Designing a minibinder for a Bacteroidota ECF-type sigma factor sensor

This site on the sensor of an ECF-type sigma factor from Bacteroidota mixes greasy side chains with many lysines and arginines. A binder has to cover the nonpolar surface while leaving those charges water or a polar partner. All structures here are modeled, and every verdict on binding is a prediction drawn from them, not a measurement.

Target: MHTTTILQKTIATVAIALVSFYGFSQGERQAKKDKIEQLKIAYITSELDLTTEEAEKFWPAYNDMTDDLRQEKKSRRKKSMELKNDFETLSEADIKKKMLEILNSEIAEAKLKKEHTEKIAEIIGYKKTVKLLSVEKQFKKELLERLNNRQGQGPRSGQNRPNRMNN

Starting design, a 71-residue helical binder: MSQEEIEKLYRALLKAARKMVDSDDDSDYDDELDEIIIELEFIRDRQGSGDALGDMVEFLAFLAEMFQNSL

Structure prediction before any mutation:
């Protein structure tokens, strides 16, 4: 069981990398993005045992959080790159300003995490909110395994990795 | 070409993702994903929107961000 599953994943990984980049149309890539988002929703909803009412309120709040955090990270990356690229031409005052903007962005991100965590906990409770941290990491593992196995839908239906390979 | 560069970035993305899921301290790999996103955005700016390569770049950036979204 282990040997056959590992070989299938290795072959599928190489083939997916080559075919996915050369064979996907715009419609197929958008459908794949939608599928991955659907998988995330289904996985987290099930693993946190969210009720229908909880899920309806949770998902908009979760998406607001990830949007806010994504934008803060993106802004900080831009500032960091500008500081790095322009370092030799920037004045001491400009370097100070940019350095402090980057540090303030780190503080702002931590504040956003706290505020959004509190909003989520009001919806699903703190116990489920703490579980969300580990469930997200487990989703990343599941996503990575599915990316390795995406070539063939048939073989994939017969090889549920979490139940076999991680024993 | 740009296609070969994108393929290399995809392999780097999967490698960083494996490190993140296998590690309790994933801050270094979050930075690695940031670098991949920056390179993908640079390629997109050169290629323009709407071609098959630009769409592939957008999909890879989506994947990289999916692995970064952590509390």

Each mutant is built on the working design, the best so far, and compared with it. Substituted residues belong to the binder, and the residues they contact belong to the target.

The first mutant is D55->E + E58->I + M66->L. D55 touches Q26 and pairs with R29, E58 has no lasting partner, and M66 lies against K40 and F139. The set is computed to be strongly unfavorable. The binder docks differently, with E55 and L66 detached and I58 just grazing R29. Branched leucine may fit where flexible methionine did only poorly, though that change is not isolated.

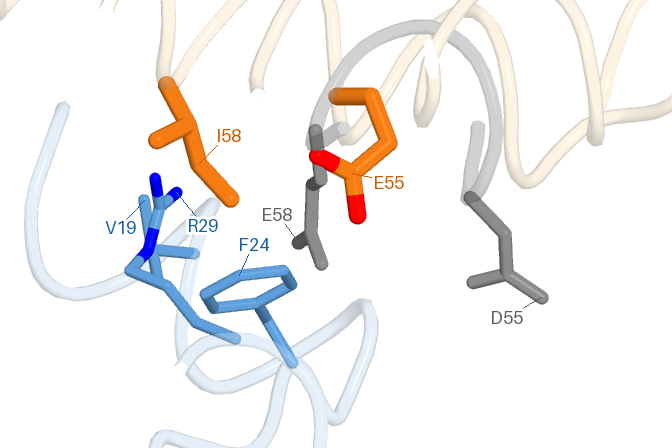
D55->E and E58->I near target V19, F24 and R29, with the old binder laid onto the new pose, old side chains gray, new ones orange and target residues blue. In every panel, a dashed line is a polar contact in that particular model; the text goes by what most predictions agree on, which may be fewer bonds.

In E7->A + E65->N + S70->D, E7 starts out hydrogen-bonded to Y22, E65 forms a salt bridge with R70, and S70 brushes L69, K113, E136 and K140. This is computed to be very unfavorable, and the binder cannot be placed reliably. Removing an acid near R70 and adding one near E136 are plausible costs.

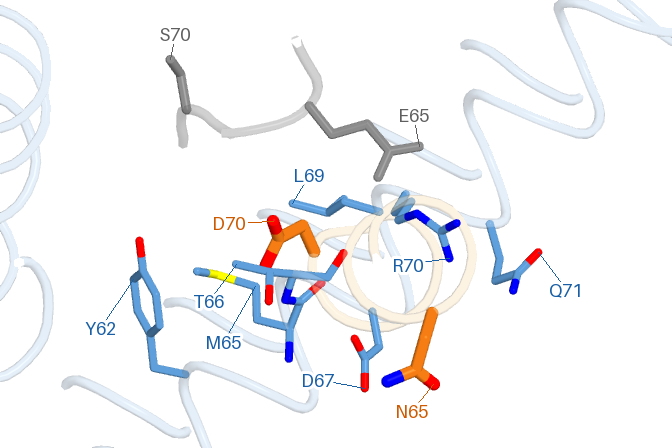
S70->D and E65->N overlaid on the earlier pose, near target T66, L69 and R70.

Y10->L + D34->V + E65->K + L71->A alters contacts with F21, R77, R70 and the M65/L132/L133 patch, respectively. The combination is computed to be highly unfavorable, again without a dependable placement. Both acids facing arginines are gone, and alanine offers the patch little surface, so several losses may add up.

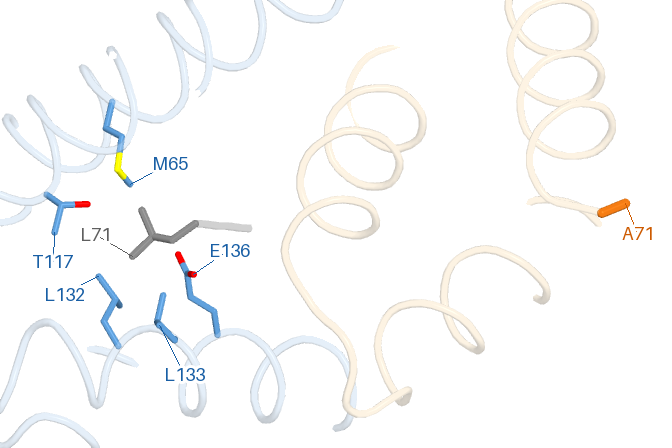
L71->A overlaid on the earlier pose, with target M65, L132 and L133.

R11->Y + E41->D + L60->R changes R11, which grazes L18, and two residues without stable contacts. It is computed to be strongly unfavorable. In a different docking, D41 pairs with K32 and touches L147, Y11 skims N148 and R150, and R60 finds nothing. The contacts do not explain the rearrangement.

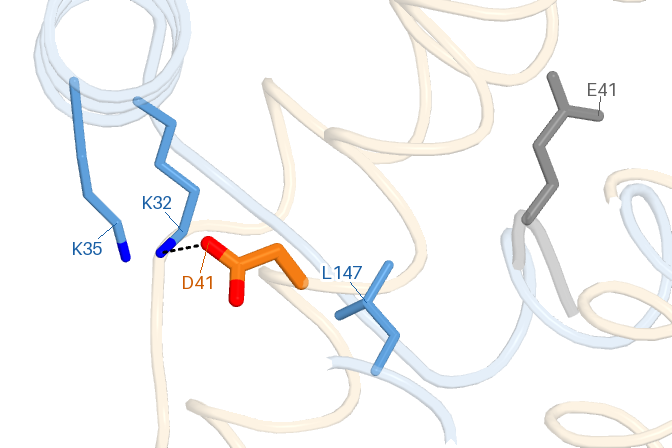
E41->D near target K32, K35 and L147, with the old binder laid onto the new pose.

Next comes I6->F + V21->L + N69->H. I6 is free of the target, V21 rests on K140 and K141, and N69 lightly meets K140. The result is computed to be very unfavorable, with no trustworthy pose. Larger side chains may crowd the target's K140.

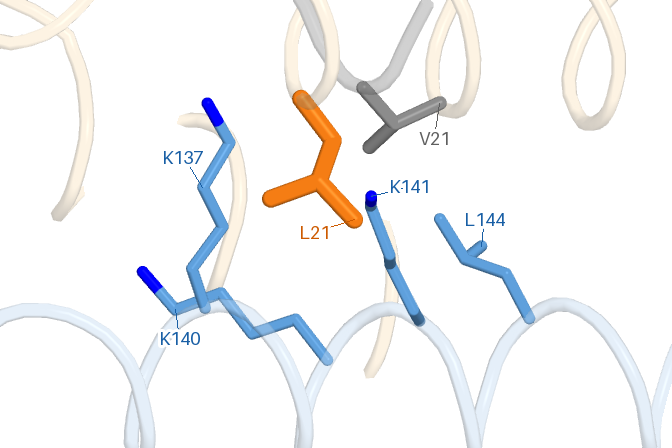
V21->L beside target K137, K140, K141 and L144.

E7->F + R11->A + S23->N + F59->L involves E7's bond to Y22, R11's light touch on L18, S23's backbone hydrogen bond to K137, and F59's seat on K32, K33 and I36. It is computed to be sharply unfavorable, and the placement is uncertain. Leucine may cover the lysines' carbon stems less well than a ring does.

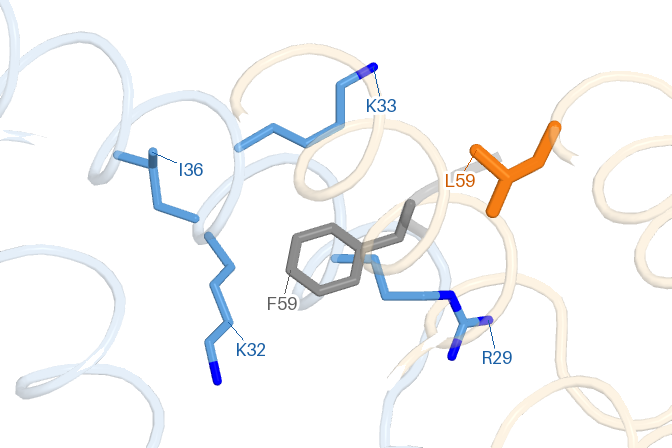
F59->L overlaid on the earlier pose, among target R29, K32, K33 and I36.

I6->L + E7->P + S23->Q + M66->T replaces the uninvolved I6 and the partners of Y22, K137 and K40/F139. This too is computed to be strongly unfavorable. The binder shifts, none of the new residues holds a contact, and binder M56 and E65 lose their hold on R29 and R70. Proline may disturb the first helix, and threonine lacks methionine's reach.

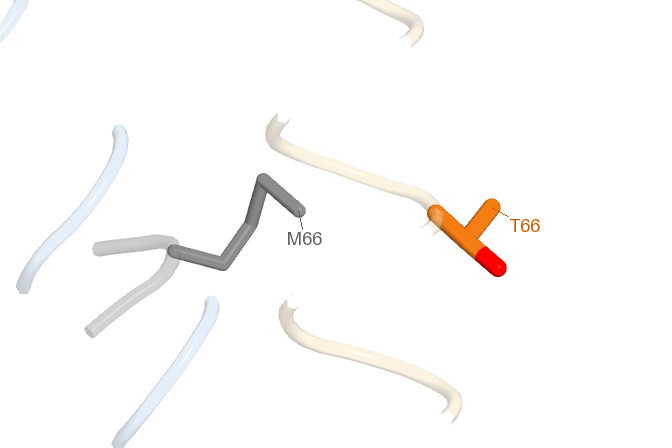
M66->T, with the old binder laid onto the new pose and no target residue close enough to draw.

In L14->F + F59->L + L71->F, the original residues touch L147, K32/K33/I36 and M65/L132/L133, respectively. The mutant is computed to be highly unfavorable. F71 reaches further, adding T117, I120, T129 and a backbone bond to E136, but the binder shifts. F14 moves to L144 and N148, L59 touches F21 and K33, and contacts with Q26, R29 and L147 are lost elsewhere. The gain at the tail apparently cannot offset these losses.

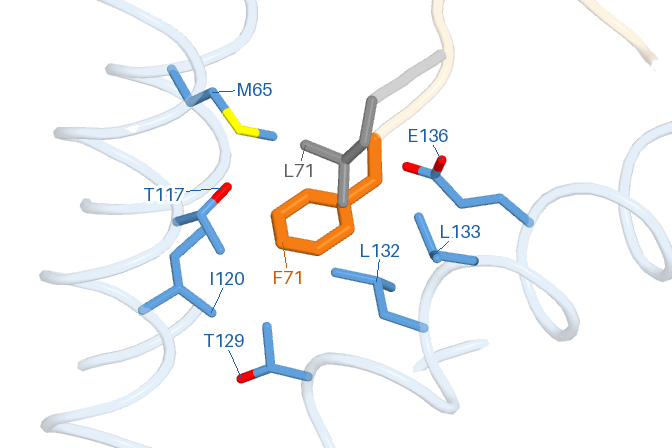
L71->F among target M65, T117, I120, L132 and L133.

E7->A + L60->W + L71->W changes the partner of Y22, the free L60 and the terminal leucine on its nonpolar patch. The effect is computed to be about neutral, so the working design stays. A7 lets go of Y22 and W60 leans on it. W71 keeps the patch, adds T117 and I120, and hydrogen-bonds to K113 and E136. The patch seems to have room for a large ring, and E7's bond appears dispensable here.

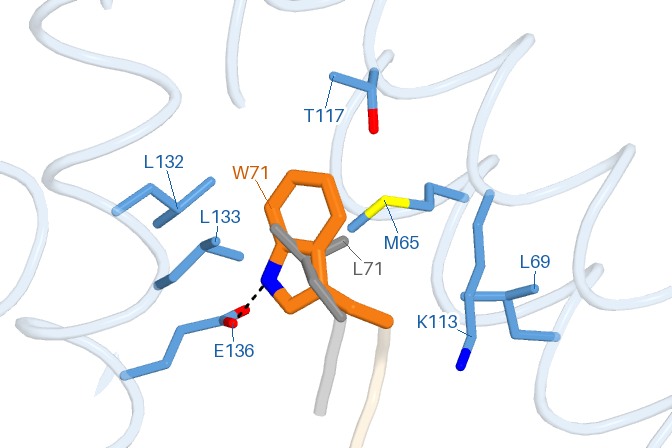
L71->W with target M65, K113, L132, L133 and E136.

R11->Y + I38->K + F67->L changes light contacts with L18 and M81, along with F67, which lies across K140, L143, L144 and L147 and bonds to K140 through the backbone. It is computed to be strongly unfavorable. Y11 grazes V14 and K38 meets R77, S80 and M81, but L67 keeps only L144. Binder V21 and S23 also lose their contacts, despite gains by its M20, D26 and F42. Leucine is probably too small to span the ring's site.

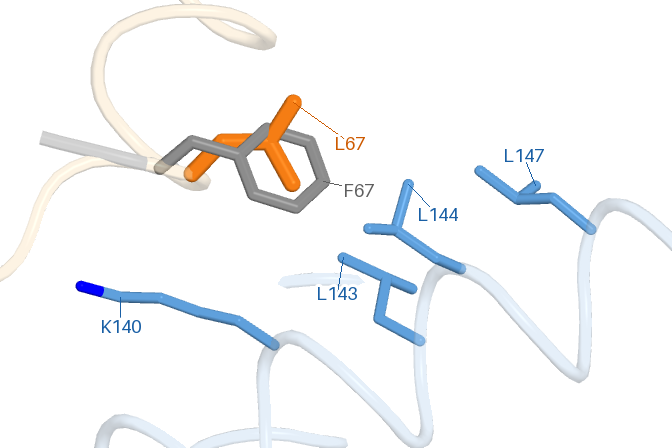
F67->L beside target K140, L143, L144 and L147.

In D55->E + M56->Q + E58->I + F62->Y, D55 contacts Q26 and R29, M56 touches R29, E58 is free, and F62 rests on K33, I36 and E37. The set is computed to be favorable and becomes the working design. E55 keeps its partners and adds F24 and S25, Q56 meets F21 and F24, and I58 lies along R29. Y62 keeps the ring contacts and gains a hydrogen bond to E37, presumably through its hydroxyl. Some contacts go, including binder E65's salt bridge to R70. D55->E and E58->I also appear in the first mutant, so their value seems to depend on the accompanying substitutions.

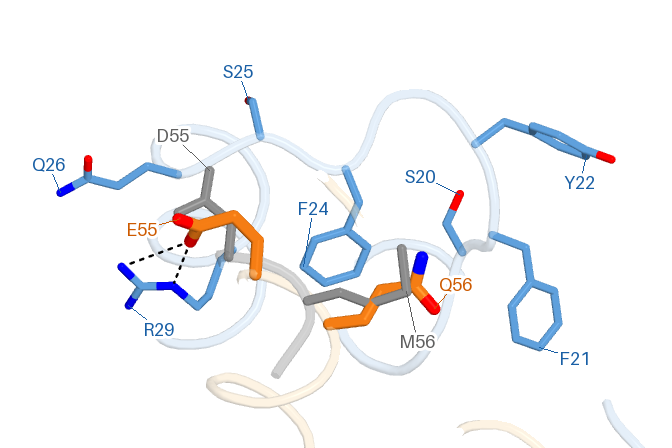
D55->E and M56->Q near target F21, F24, S25, Q26 and R29.

Y10->W + S23->Y + Q56->I alters residues now contacting V19, K137 and F21/F24, respectively. This is computed to be very unfavorable. The binder docks another way, with W10 on L147 and both Y23 and I56 detached. Like asparagine and glutamine, tyrosine may be too large for serine's loop position.

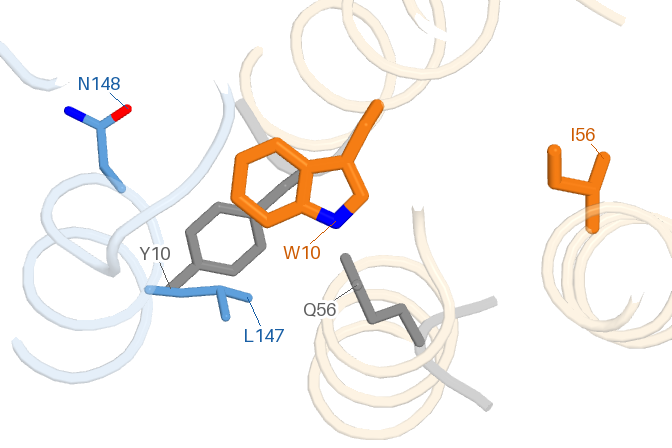
Y10->W and Q56->I near target L147 and N148, with the old binder laid onto the new pose.

E35->D + L60->Y + A61->I changes residues that have no lasting contact with the target. It is computed to be favorable, and all three substitutions enter the working design. The new residues make no lasting contact either, so the contacts leave the gain unexplained. An effect on the binder's own packing is possible.

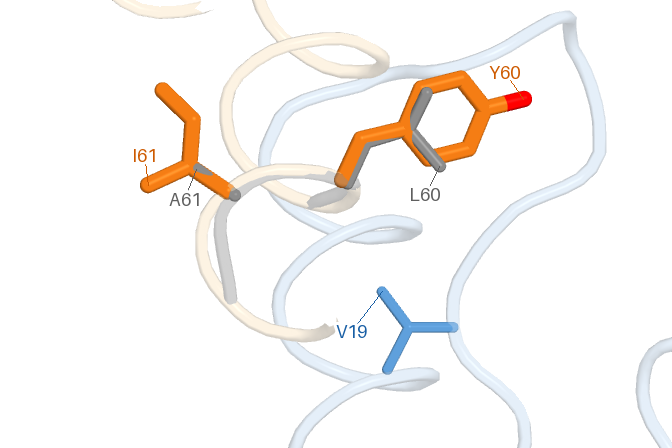
L60->Y and A61->I, with target V19.

In R18->Y + Y62->R + L63->F + S70->D, R18 touches L144 and pairs with E145, Y62 sits on K33, I36 and E37, L63 touches L147, and S70 grazes E136 and its neighbors. The mutant is computed to be strongly unfavorable. Y18 touches L144 and N148 without a salt bridge, and F63 moves to L143. R62 approaches R70, while D70 pairs with K140 but sits close to E136. Repulsion between like charges probably contributes.

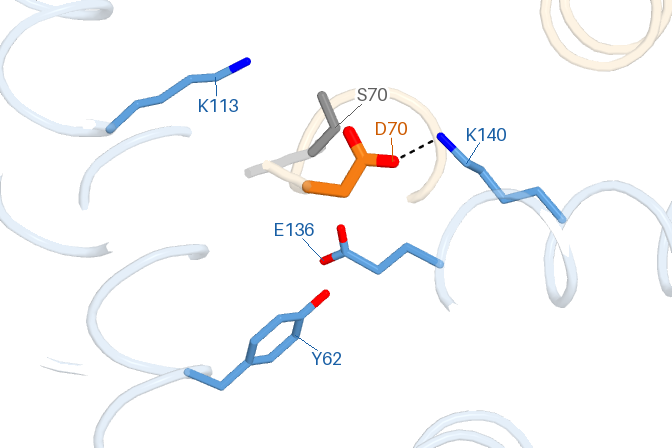
S70->D near target K113, E136 and K140.

D34->P + F59->Q + L63->F replaces the salt-bridge partner of R77, the ring on F24, R29, K32 and I36, and a contact with L147. It is computed to be highly unfavorable. F63 retains L147, but P34 only skims R77 and Q59 keeps just R29 and K32. Binder D30 also loses its pairing with K73. Lost charge pairs, less nonpolar cover and a proline within a helix could all matter.

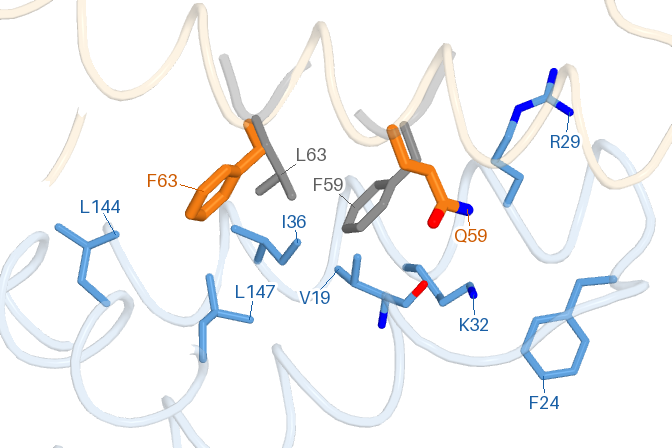
F59->Q and L63->F near target F24, R29, K32, I36 and L147.

Y62->K + E65->S + L71->V changes the ring at K33/I36/E37, an acid now touching R70 and paired with R77, and the leucine on M65, T117, L132 and L133. The outcome is computed to be strongly unfavorable. K62 lies against the like-charged K33, S65 detaches, and V71 keeps most of the patch but loses T117. As with arginine, a positive charge at binder position 62 seems ill suited to its basic surroundings.

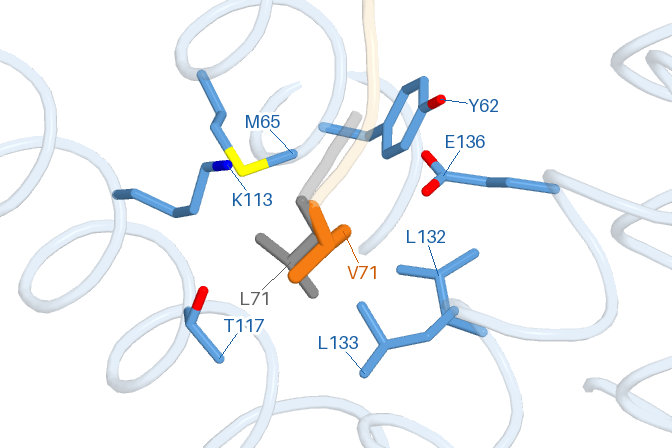
L71->V near target M65, T117, L132, L133 and E136.

The best design overall carries E35->D + D55->E + M56->Q + E58->I + L60->Y + A61->I + F62->Y. It is computed to be far more favorable than the start, with a confidently modeled interface.

Final design: MSQEEIEKLYRALLKAARKMVDSDDDSDYDDELDDIIIELEFIRDRQGSGDALGEQVIFYIYLAEMFQNSL

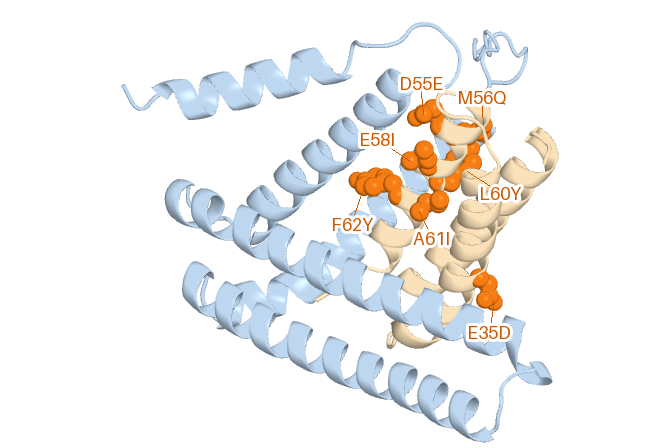
The final complex, with the target pale blue, the binder pale orange and side chains that differ from the start as orange spheres.

Because substitutions come in groups, lessons about single positions are inferences. The predictions favor an interface carried largely by the binder's third helix, with aromatic rings at 59 against target F24, K32 and I36, at 62 where tyrosine can bond to target E37, and at 67 over target K140, L143, L144 and L147. Binder L14, A17, V21, L63 and M66 add nonpolar cover around those target leucines. Position 71 suits leucine and appears to tolerate tryptophan. Acids at binder 30, 34, 41, 55 and 65 meet target K73, R77 and R29, while binder R18 pairs with target E145.

In the binder, the predictions argue against shrinking the rings at 59 and 67, replacing M66 with leucine or threonine, enlarging S23, and removing the acids at 34 and 65. They also disfavor positive charge at 62, aspartate at 70 and proline within the helices.